Side-chain replacements in a minibinder for a DUF3047 protein

The target is the DUF3047 domain-containing protein from Gammaproteobacteria bacterium HGW-Gammaproteobacteria-1.

Target sequence: MKHLGWLAFLPLLLAAEALRVDVAHFSTGDMAGWQERQFRGTTHYALGDDQGRRALRADSHAAASGLFREIEVDLAATPYLHWSWKVDGVLHGNDERSRGGDDYAARIYVVFSGGLWFWRTRAVNYVWSSHQHIERTWLNAYTGNARMIAVESGATHAGKWIHERRDVRADYRRLFGEEPGRIVAVALMTDTDNTGATAGAWYGDIWFSAE

Starting binder sequence: MKKIFKDDPKFRENMLELYEEIKNKNKEEVKYLLFIIYIELKSVFDELDDDPSEYIDNPEKFIKLFEKFKKKHQ

This is the structural model for those sequences.
């Protein structure tokens, strides 16, 4: 049995399935490579501890700013985006398809290159919706370059850490009807600038993997 | 993206096409579009310390900015 080289290859194949590209290391207290970009006002972002879980805390009041990290990802090798998050609650009575209601307790978004036509840069937004059905999609109220998927909705799971796993290539095709270009960044945002509300959220580690 | 603009023979055409994309947008729509595309234009904005909203009504200002940037980095 020790002469069967096939047994030596099985452990290597299993190790290759664990391949990942780390985007966020908040659990280690690491913010390297993350930059803030304001749209309107400033959401407060700080590393903190949620009952023994080190993560990024976001506190937003009538503000919209995000954190982003420039990163190159080979979606052929690592198509699955993983993250975890927790919201204190959701917004109420806002029409998320309108500019006046375009606020979210939490979102992760992936930014794709427009190539030579840089104004065609696109974003896939994974949102914790206030009320949309899970898997519902819509255009961002400001630009069709940003498109939204409700991956969580409502207050039923508010206050709980939820892990998400998304096939980014499949989601991009569903939203835009074509193959994705090159990823240029991953970003997160908790925003309340349109409603004037208050929202709080936690973001855990973020990575791409083969599974 | 910076290398693409530096050597792109269609740079002026790309800038005029950007203007056509934004000319009918209000200020907040343009601000949000630039917020999305910022990463691809980040080095230009940082180097020039410019406010993207200043370019809404002035496409030749956009073209001159990028031509100047392209010339500076040749």

Nothing here was measured: every structure and outcome is a computed prediction.

Design 1. In the binder's first helix, Asn14 rests on target Trp119, and Leu18 on target Phe118 and Trp119. Tyr32, in its second helix, lies against target Phe39, Asn140, Tyr142 and Thr143. Do Asn14→Ser, Leu18→Ala and Tyr32→Gln together gain affinity? Result: Yes, predicted affinity improves, and this becomes the running best. Ser14 touches target Trp117 and makes backbone-mediated hydrogen bonds with Leu116 and Trp119. Ala18 keeps target Trp119, Gln32 keeps Tyr142, and binder Ile36 now reaches target Asn145 and Ala146. Smaller side chains may let the helices settle closer, but no single replacement can take the credit.

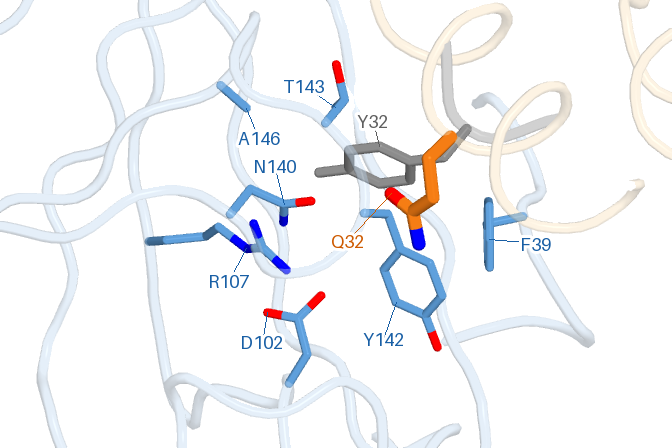
Tyr32→Gln, with the old side chain gray, the new one orange, and target residues including Phe39, Asn140 and Tyr142 blue. These views use one predicted model apiece and draw its polar contacts as dashes; only those that persist from model to model count as bonds in the text.

Design 2. Binder Ile39, in the second helix, sits against target Phe68 and Glu70. Could you say whether Ile39→Pro is a favorable change for binding? Result: It is predicted to be neutral, and the running best stands. Pro39 touches target Phe68 and Ala185, and binder Glu40 gains a hydrogen bond to the backbone of target Gly115. Proline usually strains a helix, so the new contacts may be offsetting a cost.

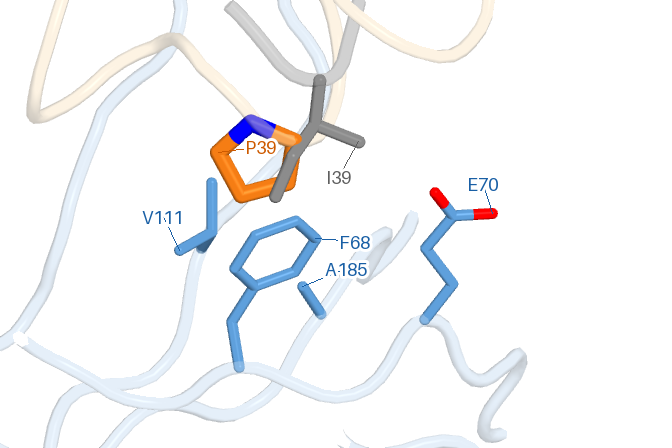
Ile39→Pro beside target Phe68, Glu70, Val111 and Ala185.

Design 3. Binder Glu29, early in the second helix, forms a salt bridge with target Arg99. What is the verdict on Glu29→Asp? Result: Unfavorable, with weaker predicted binding, so Glu29 stays. The binder can no longer be placed reliably on the target. Aspartate keeps the charge but is one carbon shorter, which suggests that the salt bridge depends on reach.

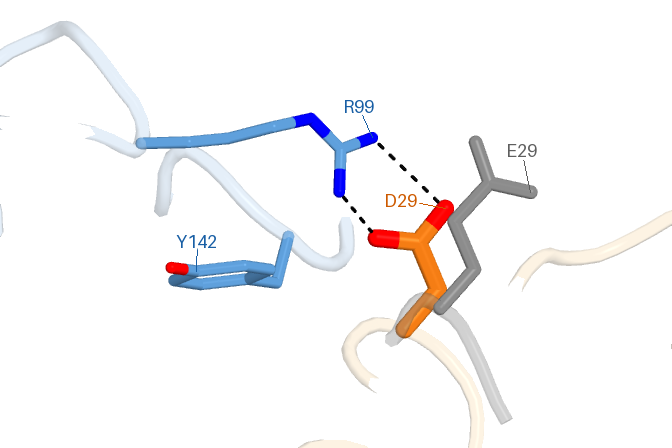
Glu29→Asp with target Arg99 and Tyr142.

Design 4. Leu41, in the binder's second helix, leans on target Phe118. Should we expect Leu41→Asn to enhance affinity or reduce it? Result: It is expected to reduce it, and is set aside. No trustworthy bound arrangement emerges. A polar amide is probably a poor substitute for leucine's hydrocarbon surface beside an aromatic ring.

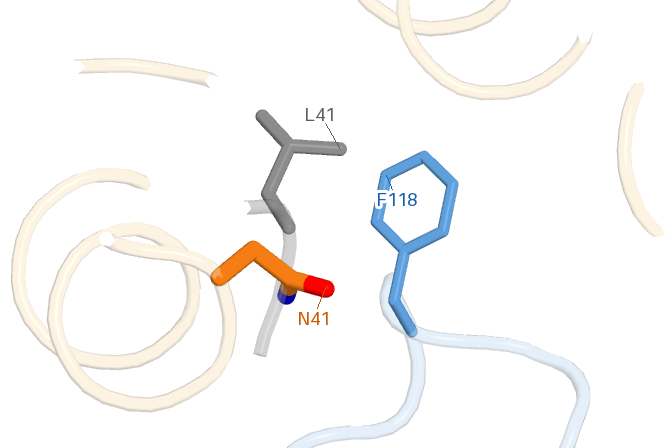
Leu41→Asn with target Phe118.

Design 5. Binder Ile36, midway along the second helix, fits against target Thr121, Asn145 and Ala146. Suppose we need a binder at least as good as the running best: does Ile36→Val clear that bar? Result: No, it is predicted to fall short. Val36 keeps target Thr121 and Asn145 and trades Ala146 for Arg122. Among other shifts, binder Glu40 loses its hydrogen bond to target Thr121. With one carbon fewer, valine may fill this spot less well.

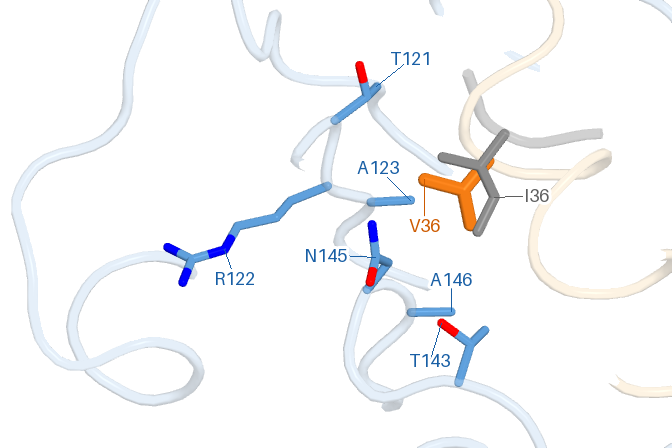
Ile36→Val among target Thr121, Arg122, Asn145 and Ala146.

Design 6. Glu17, in the binder's first helix, hydrogen-bonds to target Trp117, touches Trp119 and forms a salt bridge with Arg120. Is the binder worse than the running best after Glu17→Tyr? Result: Yes, it is modelled to bind worse, and Glu17 stays. The complex is too uncertain for contacts to be read. Losing the negative charge beside target Arg120 is a plausible cause.

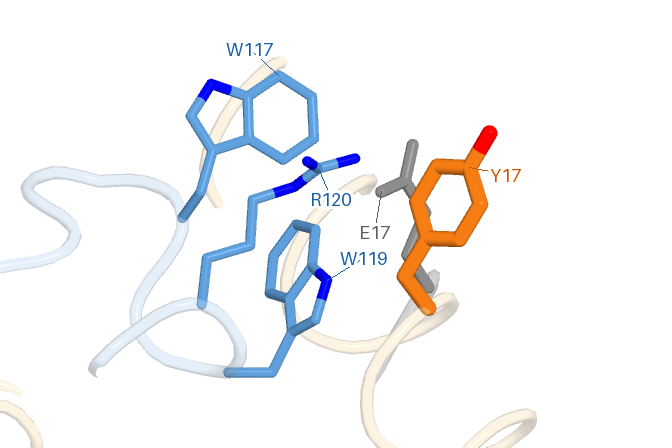
Glu17→Tyr with target Trp117, Trp119 and Arg120.

Design 7. Asp57, in the binder's third helix, has no lasting contact with the target. Does Asp57→Asn bring a gain in affinity? Result: Yes, computed affinity improves, and Asn57 joins the running best. It only grazes target Gln38 and Phe39, while binder Ala18 picks up target Phe118 and binder Leu33 picks up target Asn145. Removing a charge may help indirectly, though such faint local contact does not explain the gain.

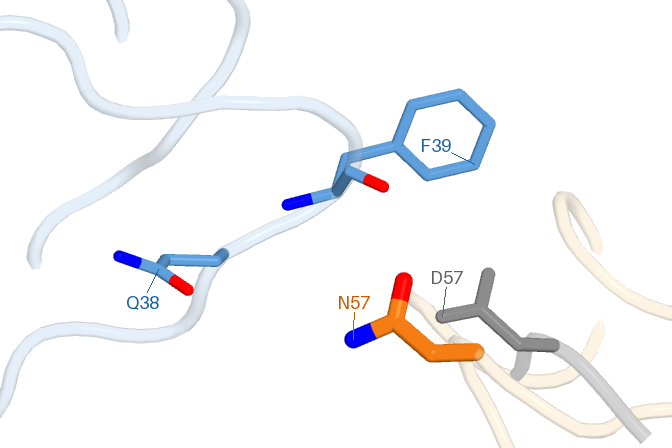
Asp57→Asn near target Gln38 and Phe39.

Design 8. Met15, in the binder's first helix, makes no consistent target contact in the running best. Would you call Met15→Phe a favorable change? Result: The prediction is neither favorable nor harmful, so Met15 remains. Phe15 reaches target Phe118, but binder Lys42 now lies near target Arg37, another positive charge. The two effects may cancel.

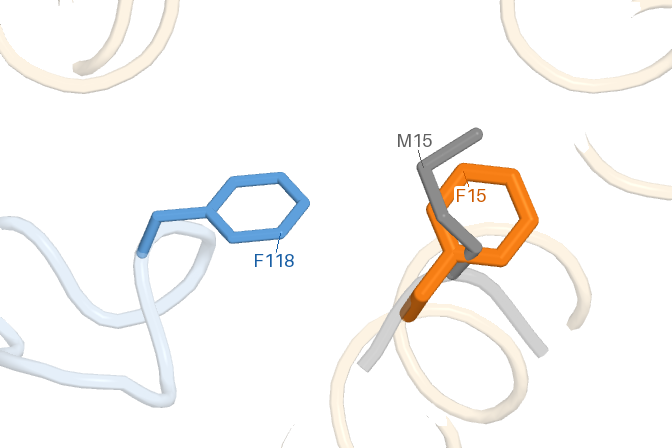
Met15→Phe with target Phe118.

Design 9. Binder Leu33, in the second helix, touches target Asn145. What is the binding verdict on Leu33→Arg? Result: Strongly unfavorable, with far weaker predicted binding, and Leu33 stays. Arg33 hydrogen-bonds to the backbone of target Trp119 and touches Thr143, but the binder shifts, and its Glu17 loses target Trp117 and Trp119. Accommodating a long, charged side chain here seems to cost more than the new contacts return.

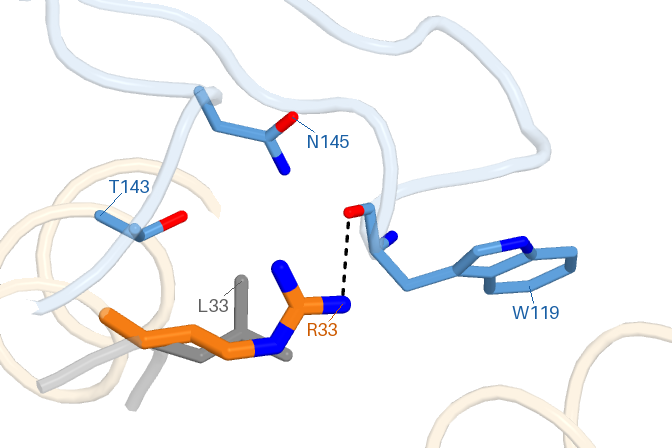
Leu33→Arg with target Trp119, Thr143 and Asn145.

Design 10. Binder Ile39 still lies against target Phe68 and Glu70. Is Ile39→Leu likely to enhance affinity or reduce it? Result: A reduction is expected, so Ile39 is kept. Leucine touches the same target residues, leaving the loss unexplained by contacts. Since proline was tolerated, the trouble may be leucine's particular shape, which branches farther from the backbone.

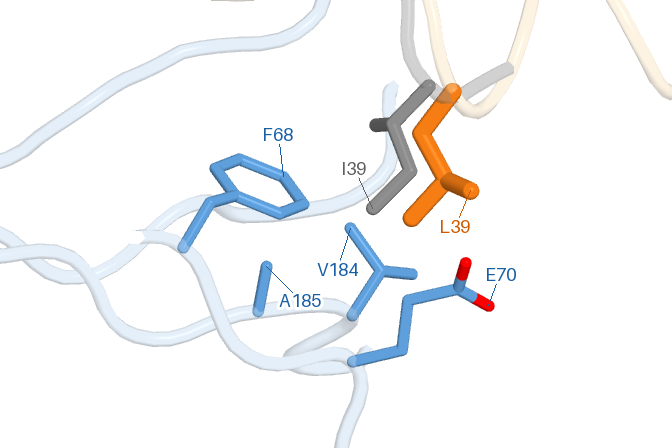
Ile39→Leu beside target Phe68, Glu70, Val184 and Ala185.

Design 11. Ala18, in the binder's first helix, sits against target Phe118 and Trp119. Does Ala18→Asp at least match the running best? Result: No, its predicted binding falls short, and Ala18 stays. Asp18 gains a hydrogen bond to target Trp119 and a salt bridge with Arg120. However, the binder moves, breaking the hydrogen bonds from its Ser14 and Glu17 to target Leu116 and Trp117, respectively. A charge here apparently finds partners only by displacing its neighbors.

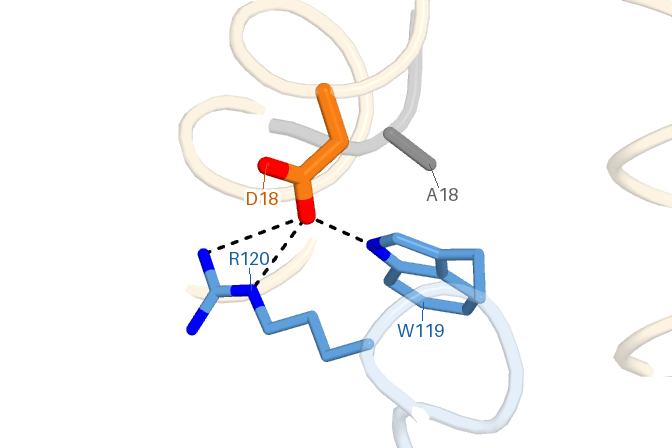
Ala18→Asp with target Trp119 and Arg120, the old binder overlaid on the new pose.

Design 12. Binder Ser14, one helical turn earlier, hydrogen-bonds to the backbone of target Leu116 and touches Leu116 and Trp119. Does Ser14→Asp make a worse binder than the running best? Result: No, it is predicted to bind better and becomes the running best. Asp14 hydrogen-bonds to target Trp117 and forms a salt bridge with Arg120, roles that binder Glu17 gives up. Binder Phe5 gains target Leu116, and binder Phe11 gains target Trp117 and Trp119. An acid at this position probably satisfies the arginine while allowing better aromatic packing.

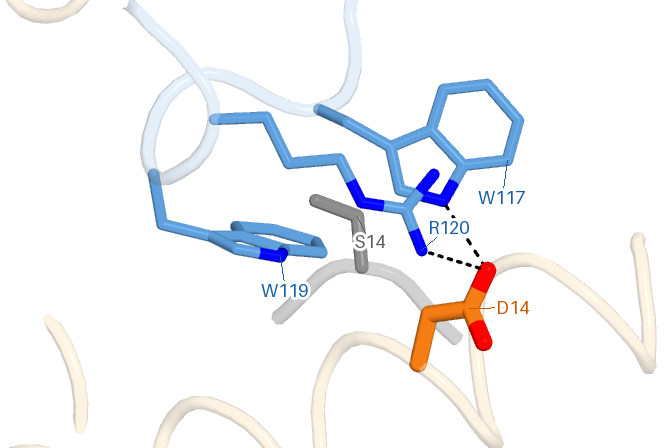
Ser14→Asp with target Trp117, Trp119 and Arg120, the old binder overlaid on the new pose.

Design 13. Glu21, farther along the binder's first helix, has no persistent target contact. Is Glu21→Val a replacement that gains affinity? Result: No, predicted affinity drops sharply, and Glu21 stays. No dependable complex is found, and no direct contact accounts for the loss. Valine favors helices less than glutamate does, so the binder's own fold may suffer.

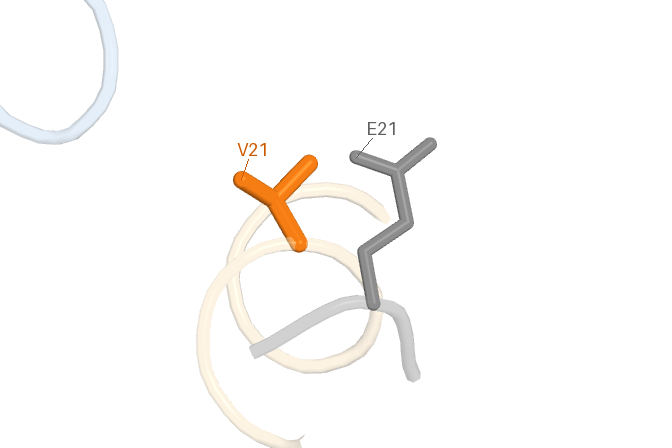
Glu21→Val, with no target residue close enough to draw.

Design 14. Binder Lys31, in the second helix, lies on target Phe39 and hydrogen-bonds to its backbone, close to the like-charged Arg40. Binder Leu41 and loop residue Phe45 both touch target Phe118. Could you say whether Lys31→Gln, Leu41→Lys and Phe45→Tyr are favorable together? Result: No, they are computed to be highly unfavorable, and none is kept. The binder's placement becomes uncertain. Added polarity around target Phe118 would fit the outcome of Leu41→Asn, but the three effects cannot be separated.

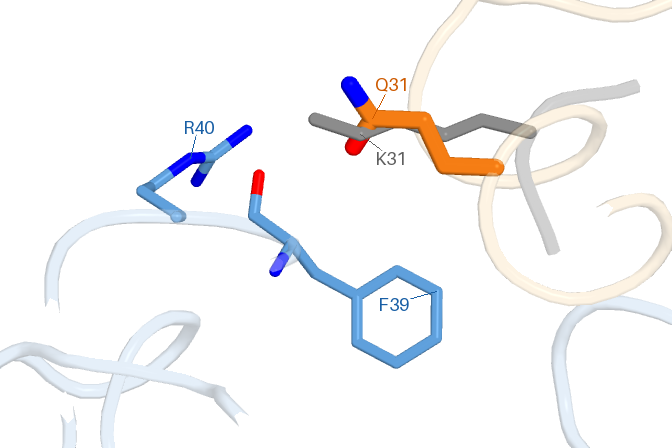
Lys31→Gln with target Phe39 and Arg40.

Design 15. Binder Glu40, in the second helix, hydrogen-bonds to target Ser113 and the Gly115 backbone and touches Phe118 and Thr121. Binder Ile56, in the third helix, rests on target Phe39, while binder Glu17 now has no stable target partner. What is the verdict on Glu17→Gln, Glu40→Asp and Ile56→Ala? Result: Unfavorable, with much weaker modelled binding, so the running best stands. Neither Gln17 nor Ala56 holds a target contact. Asp40 bonds to target Ser113, Thr121 and the Gly114 backbone, while binder Val44 and Phe45 lose target Phe118. Lost hydrophobic packing may matter, though this design alone cannot assign blame.

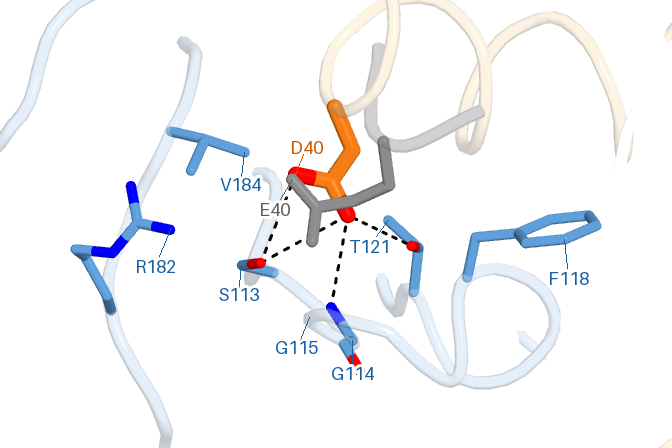
Glu40→Asp among target Ser113, Gly114, Gly115, Phe118 and Thr121.

Design 16. Lys10, in the binder's first helix, has no regular contact with the target. Would you expect Lys10→Asp to raise affinity or lower it? Result: It is expected to do neither, and Lys10 remains. Asp10 also finds no lasting partner, which is probably why reversing the charge matters so little.

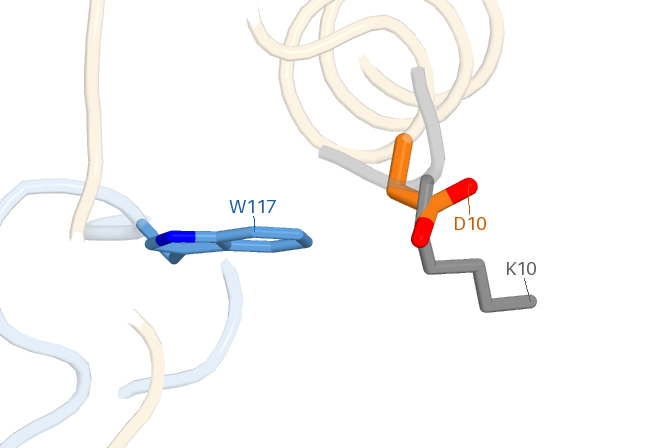
Lys10→Asp with target Trp117.

Design 17. Return to binder Glu40, with its hydrogen bonds to target Ser113 and the Gly115 backbone. Does Glu40→Asp alone meet the standard of the running best? Result: No, it is predicted to fall far short, and Glu40 stays. Asp40 again bonds to target Ser113, Thr121 and the Gly114 backbone, while binder Phe35 loses target Met189. The shorter acid may make these bonds only by pulling the helix from its best fit. This replacement could by itself account for the loss in design 15.

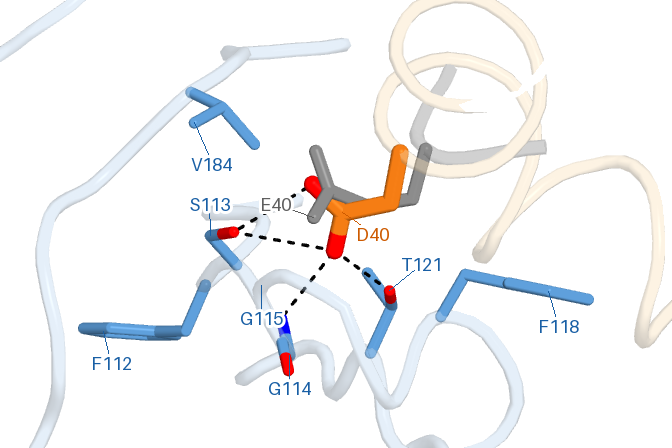
Glu40→Asp alone, with target Ser113, Gly114, Gly115, Phe118 and Thr121.

Design 18. Binder Val44, at the end of the second helix, and its neighbor Phe45 both touch target Phe118, while binder Lys10 has no steady target partner. Is the binder worse after Lys10→Asp, Val44→Gln and Phe45→Leu? Result: Yes, it is predicted to bind far worse, and none is kept. Gln44 hydrogen-bonds to target Ser113, Asp10 and Leu45 hold no target contact, and binder Lys31 loses its bond to the target Phe39 backbone. Because Lys10→Asp alone was neutral, suspicion falls on the other two, which both give up target Phe118.

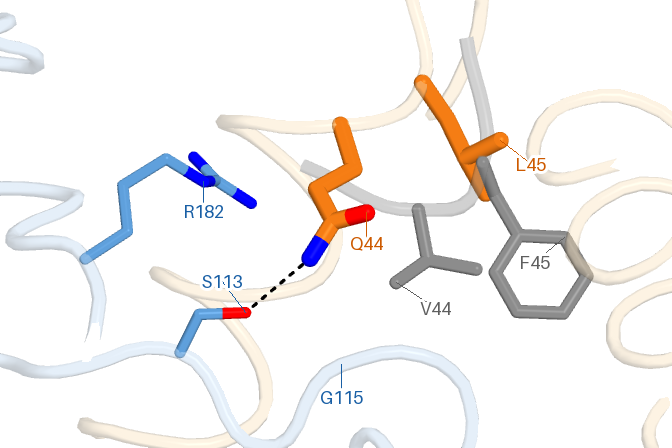
Val44→Gln and Phe45→Leu with target Ser113, Gly115 and Arg182, the old binder overlaid on the new pose.

The best overall is design 12, which differs from the start by Asn14→Asp, Leu18→Ala, Tyr32→Gln and Asp57→Asn. It is predicted to bind far better than the starting binder, and its interface is modelled with confidence.

Final binder sequence: MKKIFKDDPKFREDMLEAYEEIKNKNKEEVKQLLFIIYIELKSVFDELDDDPSEYINNPEKFIKLFEKFKKKHQ

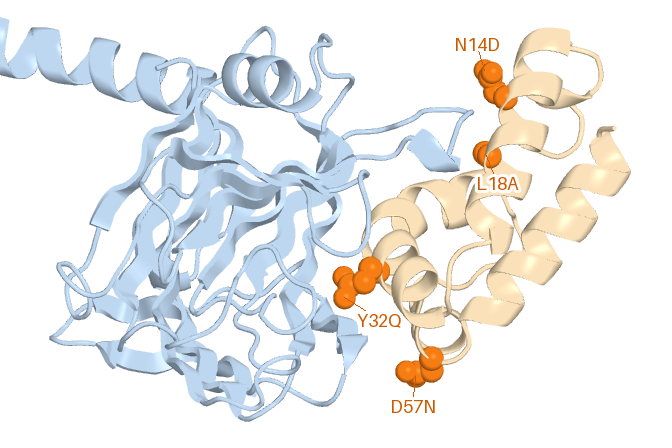
The whole final complex, with the target pale blue, the binder pale orange and the side chains that differ from the start as orange spheres.

So what does this target want from a binder? The predictions favor hydrophobic cover for target Leu116 through Trp119. Binder Leu41, Val44, Phe45, Phe62, Phe66 and Phe69 gather around target Phe118, while binder Phe5, Phe11, Met15 and Ala18 cover its neighbors. They also favor an acid facing target Trp117 and Arg120, best supplied from binder position 14.

Along the binder's second helix, the predictions favor reach and shape: glutamate at 29 for target Arg99, glutamate at 40 for target Ser113 and the nearby backbone, leucine at 33 and isoleucine at 36 for target Asn145, and isoleucine at 39, where proline is also tolerated. Binder Lys31, Gln32, Phe35 and Ile56 cover a further patch around target Phe39, though their separate contributions are untested. At binder position 57, asparagine is preferred to aspartate.

The predictions argue against shortening binder Glu29, Ile36 or Glu40, and against polar side chains in the cluster around target Phe118. They also disfavor tyrosine at binder position 17, aspartate at 18, valine at 21, arginine at 33 and leucine at 39. A new hydrogen bond or salt bridge is no guarantee of better predicted binding, so weigh it against what the rest of the interface gives up.